Nanobody mutations at a Cyanovirin-N domain interface

The target is a Cyanovirin-N domain-containing protein from Pezizomycotina.

Target sequence: MSFHESAVHGSIRLEGPFLHALLRDAHGHERPAHIDLNHFIGNINGHFQWGGHNFFESARGVHFDIEGGAHVPVVRGELRDEHGNWHVRDINLAERLFNIDGHFEFR

Starting nanobody, numbered sequentially along the chain: EVQLVESGGGLVQPGGSLTLSCAASGFTFSGSSMAWYRQAPGKKRELVAFISTLGVAYYMDSVKGRFTISRDNAKNSVYLQMNSLRAEDTAVYYCAAARLNARGYSWGQGTLVTVSS

All structures and binding outcomes here are predicted by computation, and none is measured.

The first variant changes the nanobody's serine 32 to aspartate in CDR1, and predicted affinity decreases sharply. Ser32 only grazes the target's Glu57, and with aspartate the complex cannot be modelled with confidence. Repulsion between neighbouring carboxylates is a plausible cause. The starting design remains the best so far.

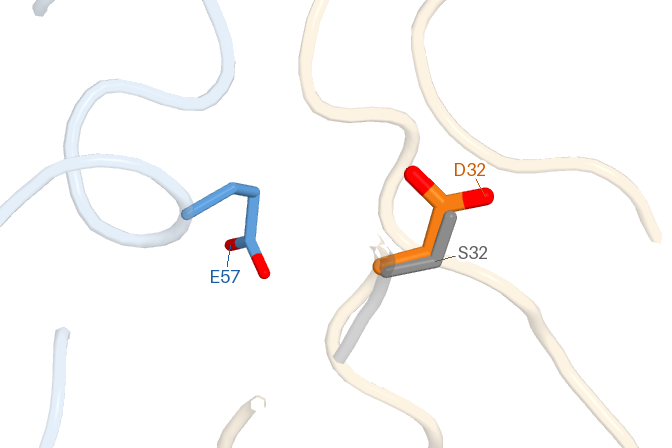
Serine 32 to aspartate is overlaid on the earlier pose beside target Glu57, with the old side chain gray, the new one orange and target residues blue. In every panel, a dashed line is a polar contact in that particular model; the text counts only contacts that most of the models share.

Mutating alanine 102 to serine in CDR3 brings a large decrease in predicted affinity. Ala102 makes a backbone hydrogen bond to the target's Asn54, whereas the variant has no reliable binding mode. Serine has the same backbone atoms, so that contact alone does not explain the loss. Alanine stays.

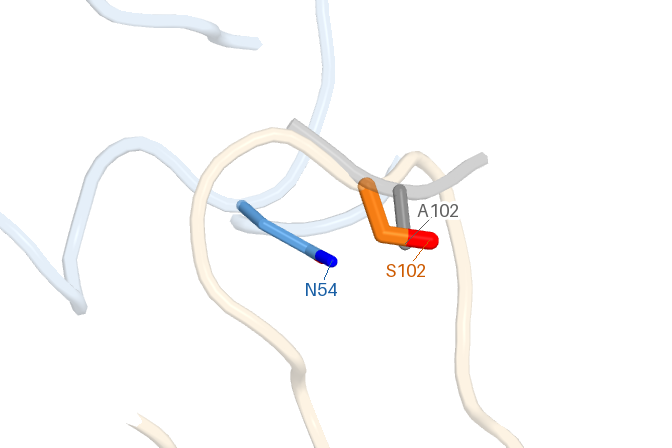
Alanine 102 to serine is laid onto the earlier pose near target Asn54.

With phenylalanine 50 changed to tyrosine in CDR2, predicted affinity falls steeply. Phe50 rests against a hydrophobic patch formed by the target's Pro17, Phe18 and Phe56, and the variant cannot be placed convincingly. Tyrosine adds only a hydroxyl, which suggests that the patch lacks either room or a hydrogen-bond partner for a polar group. Phenylalanine is retained.

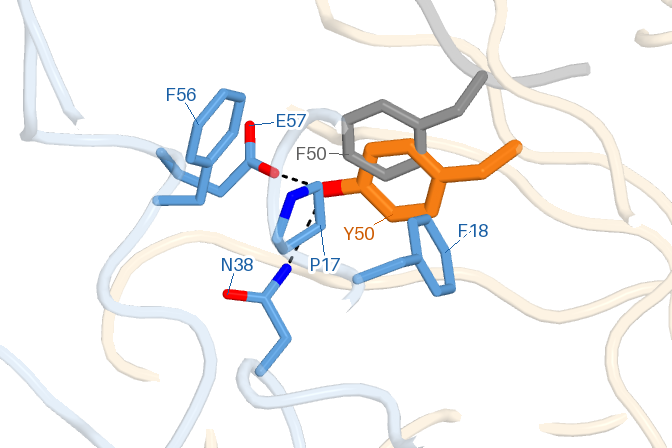
Phenylalanine 50 to tyrosine is shown among target Pro17, Phe18, Asn38, Phe56 and Glu57.

Changing tyrosine 59 to leucine in CDR2 increases predicted affinity. Both the aromatic ring and its smaller aliphatic replacement merely brush the target's Glu15, so the contacts do not account for the gain. This variant becomes the best design so far, and Leu59 is carried forward.

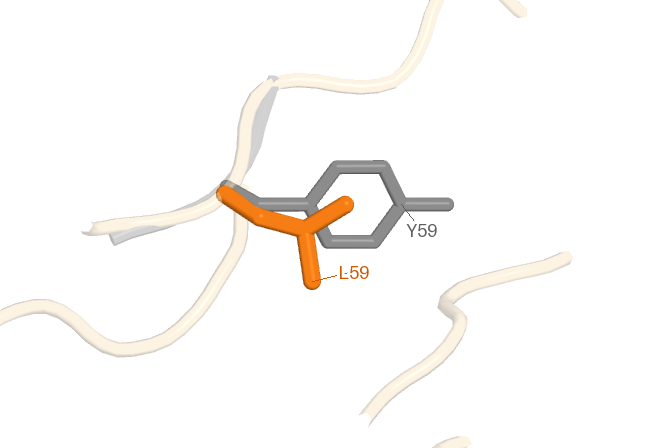
Tyrosine 59 to leucine is shown with no target residue close enough to draw.

The next variant combines tyrosine 58 to phenylalanine in CDR2 with leucine 100 to arginine in CDR3. Predicted affinity decreases greatly. Beforehand, Tyr58 lies against the target's Glu15 and Gly16, and Leu100 against its helical residues Glu57 and Ser58; afterwards, the interface is uncertain. Either removing the hydroxyl or replacing a compact nonpolar group with a long charged one could be responsible. Neither mutation is kept.

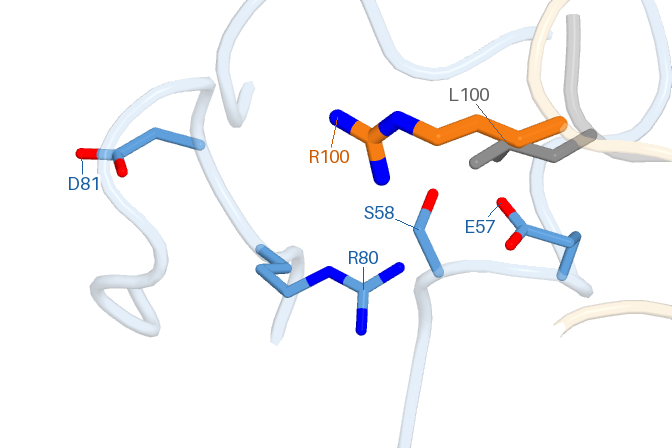
Leucine 100 to arginine is shown with target Glu57, Ser58, Arg80 and Asp81.

Tyrosine 105 to glycine in CDR3 produces a steep decrease in predicted affinity. Tyr105 hydrogen-bonds to the target's Asp36 and leans on its Asn38 and His39. Glycine has no side chain to do either job, which probably explains why no dependable complex emerges. Tyrosine stays.

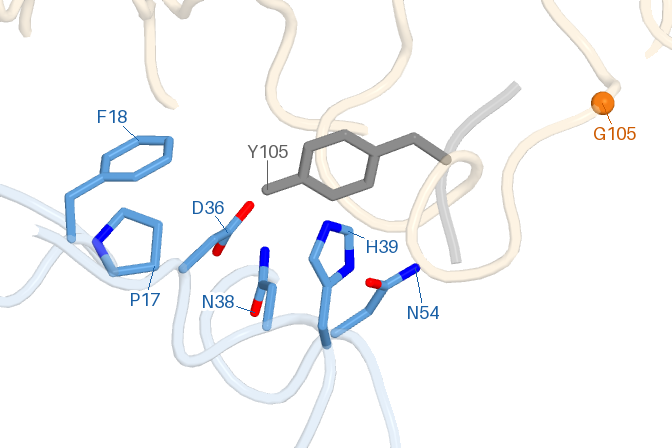
Tyrosine 105 to glycine is overlaid on the earlier pose near target Asp36, Asn38 and His39.

When tyrosine 105 is changed to arginine, predicted affinity drops far below that of the best design so far. Arginine could in principle pair with the target's Asp36, but the variant finds no convincing fit and is set aside. A flexible charged chain seems a poor substitute for a rigid ring that presents a hydroxyl while covering the target's Asn38 and His39.

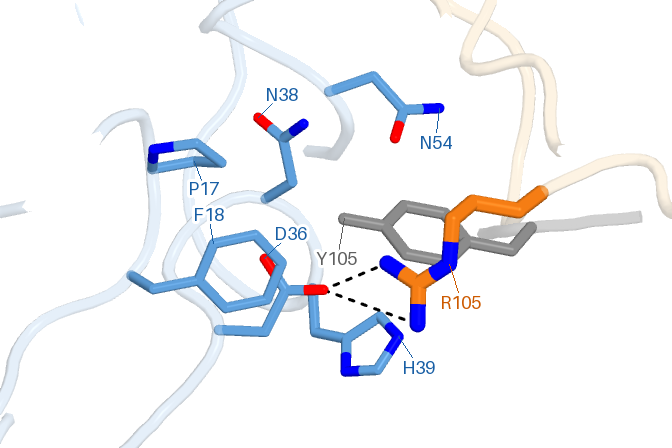
Tyrosine 105 to arginine is shown with target residues including Asp36, Asn38 and His39.

Mutating leucine 100 to lysine decreases predicted affinity substantially. Leucine's packing against the target's Glu57 and Ser58 gives way to an uncertain arrangement, so leucine is kept. Although a nearby glutamate might seem to invite a positive charge, this site appears to prefer a branched hydrophobic side chain.

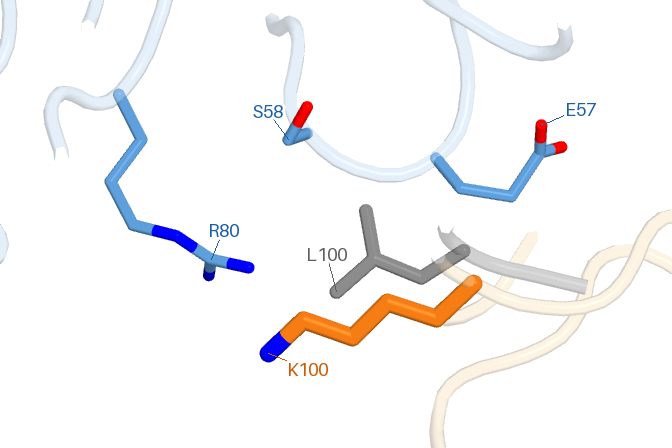
Leucine 100 to lysine is laid onto the earlier pose beside target Glu57, Ser58 and Arg80.

Pairing arginine 99 to leucine with tyrosine 105 to serine, both in CDR3, gives a large decrease in predicted affinity. Arg99 forms a backbone hydrogen bond to the target's Asn54, and Tyr105 engages its Asp36, Asn38 and His39, but the variant's contacts cannot be trusted. Serine is probably too short to stand in for tyrosine, although Leu99 may also contribute. Both mutations are dropped.

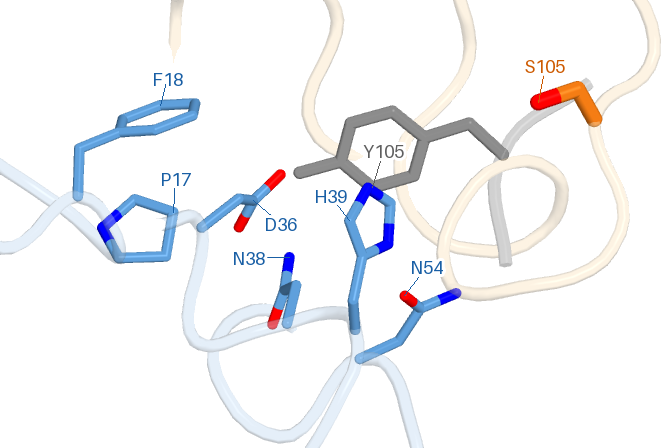
Tyrosine 105 to serine is superimposed on the earlier pose near target Asp36, Asn38 and His39.

Another variant combines glycine 31 to aspartate in CDR1 with leucine 54 to aspartate in CDR2. Predicted affinity increases greatly. Residue 31 only skims the target's Glu57 before and after, and the nanobody's residue 54 has no persistent target contact in either form. Direct contacts therefore do not explain the gain. Altered loop conformation or overall charge might, but neither mutation can be credited alone. Both join Leu59 in the best design so far.

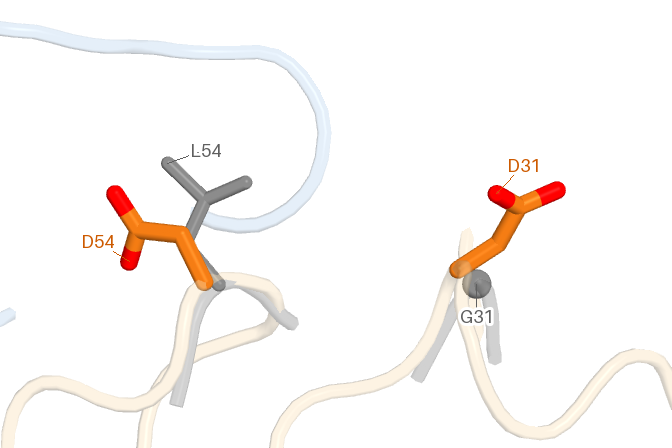
Glycine 31 to aspartate and leucine 54 to aspartate are shown with no target residue near enough to draw.

Phenylalanine 50 to histidine together with tyrosine 58 to asparagine decreases predicted affinity sharply. The original CDR2 rings cover the target's Glu15 through Phe18, along with its Phe56, while the variant has no well-defined placement. The smaller, more polar replacements probably supply too little nonpolar surface, though their effects cannot be separated. Both original residues stay.

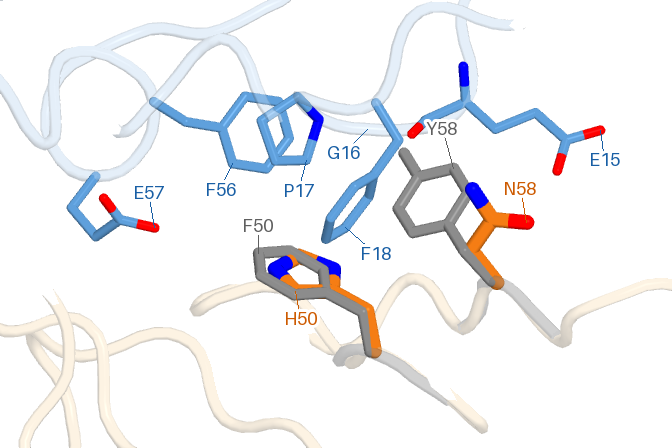
Phenylalanine 50 to histidine and tyrosine 58 to asparagine are overlaid on the earlier pose by target Glu15, Gly16, Pro17, Phe18 and Phe56.

With arginine 99 changed to threonine, predicted affinity is much lower. The backbone hydrogen bond to the target's Asn54 does not directly require arginine, yet the complex is no longer modelled reliably. Branched side chains such as threonine, or leucine earlier, may favor a different CDR3 shape. Arginine is retained.

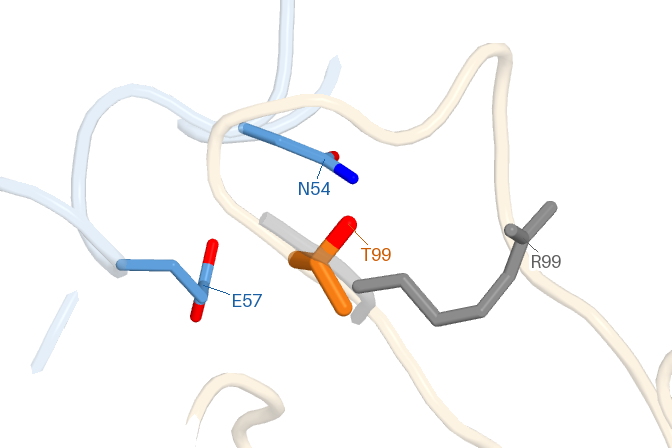
Arginine 99 to threonine is laid onto the earlier pose with target Asn54 and Glu57.

Combining serine 33 to tyrosine in CDR1 with glycine 104 to isoleucine in CDR3 causes a large decrease in predicted affinity. Ser33 nestles against the target's Glu57 and hydrogen-bonds to it, while Gly104 bonds through the backbone to the target's Asn54. The variant has no credible docking arrangement, possibly because added bulk crowds one or both sites. The pair is discarded.

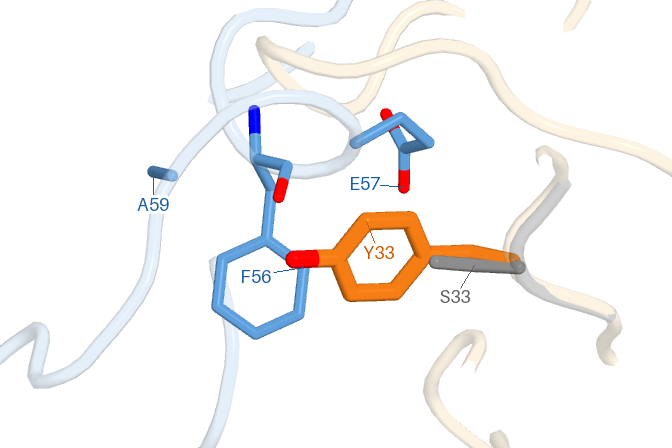
Serine 33 to tyrosine is overlaid on the earlier pose near target Phe56, Glu57 and Ala59.

Changing glycine 104 to glutamine on its own decreases predicted affinity steeply. Where glycine brings the backbone within hydrogen-bonding reach of the target's Asn54, glutamine leaves the binding mode unresolved. The loop may need glycine's small size or its unusual range of backbone angles, and the mutation is not kept.

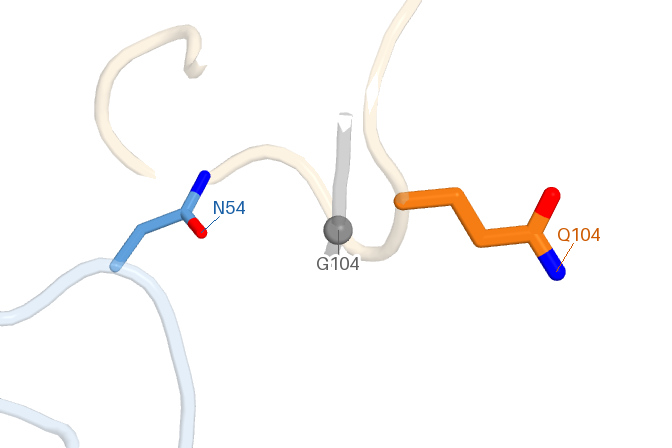
Glycine 104 to glutamine is superimposed on the earlier pose beside target Asn54.

For glycine 104 to asparagine, the decrease in predicted affinity is also large. Asparagine is shorter than glutamine and more readily adopts glycine-like angles, yet no reliable model preserves the bond to the target's Asn54. This supports the inference that the position has little tolerance for a side chain. Glycine stays.

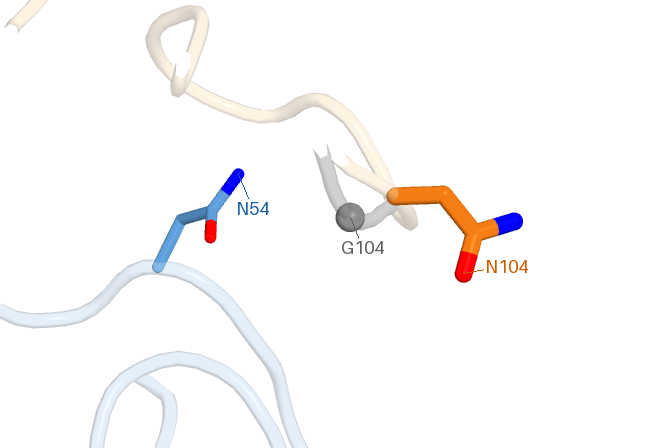
Glycine 104 to asparagine is shown next to target Asn54.

Serine 52 to tryptophan in CDR2, together with leucine 100 to threonine in CDR3, decreases predicted affinity greatly. Ser52 lightly contacts the target's Phe56, Leu100 sits against its Glu57 and Ser58, and the variant's placement is doubtful. Tryptophan may be too bulky, or threonine too small and polar to replace leucine. Neither is adopted.

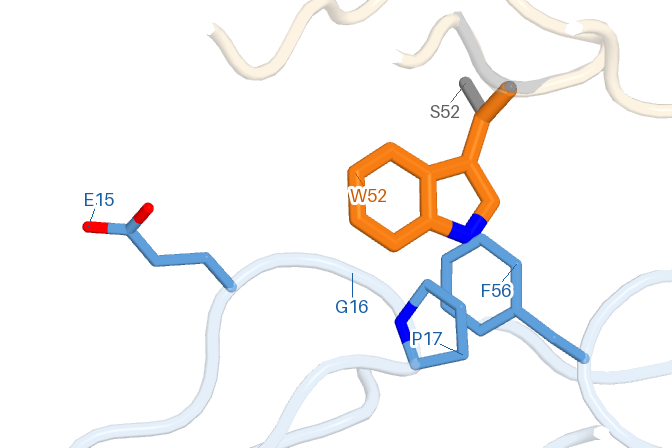
Serine 52 to tryptophan is overlaid on the earlier pose near target Glu15, Gly16, Pro17 and Phe56.

The best design overall carries glycine 31 to aspartate, leucine 54 to aspartate and tyrosine 59 to leucine. Its predicted affinity is far above that of the starting nanobody, and its interface is modelled with confidence.

Final sequence: EVQLVESGGGLVQPGGSLTLSCAASGFTFSDSSMAWYRQAPGKKRELVAFISTDGVAYLMDSVKGRFTISRDNAKNSVYLQMNSLRAEDTAVYYCAAARLNARGYSWGQGTLVTVSS

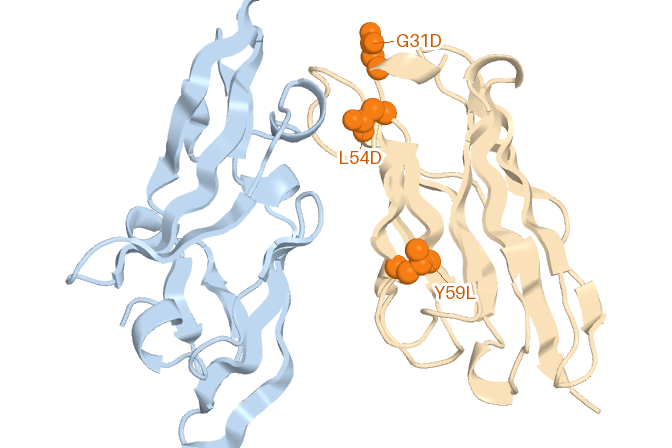
The whole final complex shows the target in pale blue and the nanobody in pale orange, with its Asp31, Asp54 and Leu59 side chains as orange spheres.

Against this target, the predictions favor a binder that covers the target's Pro17, Phe18 and Phe56 with a nonpolar ring at position 50, supported by Leu47 and Tyr58. Nearby, the binder's Met60 meets the target's His20, and its charged Asp61 and Lys64 form salt bridges with the target's Arg13 and Glu15, respectively, although no variant tests the framework positions. The models also favor a small hydrogen-bonding residue at 33 and a hydrophobic leucine at 100, both beside the target's Glu57, and a tyrosine at 105 to reach its Asp36 and cover its Asn38 and His39. Arg99, Ala102 and Gly104 are best preserved in CDR3, where they make backbone hydrogen bonds to the target's Asn54.

The predictions disfavor added polarity at binder positions 50 and 102, negative charge at 32, positive charge at 100, a side chain at 104 and loss of the ring at 105. They favor leaving these positions intact while placing leucine at 59 and the aspartate pair at 31 and 54, where the binder makes little or no direct contact with the target.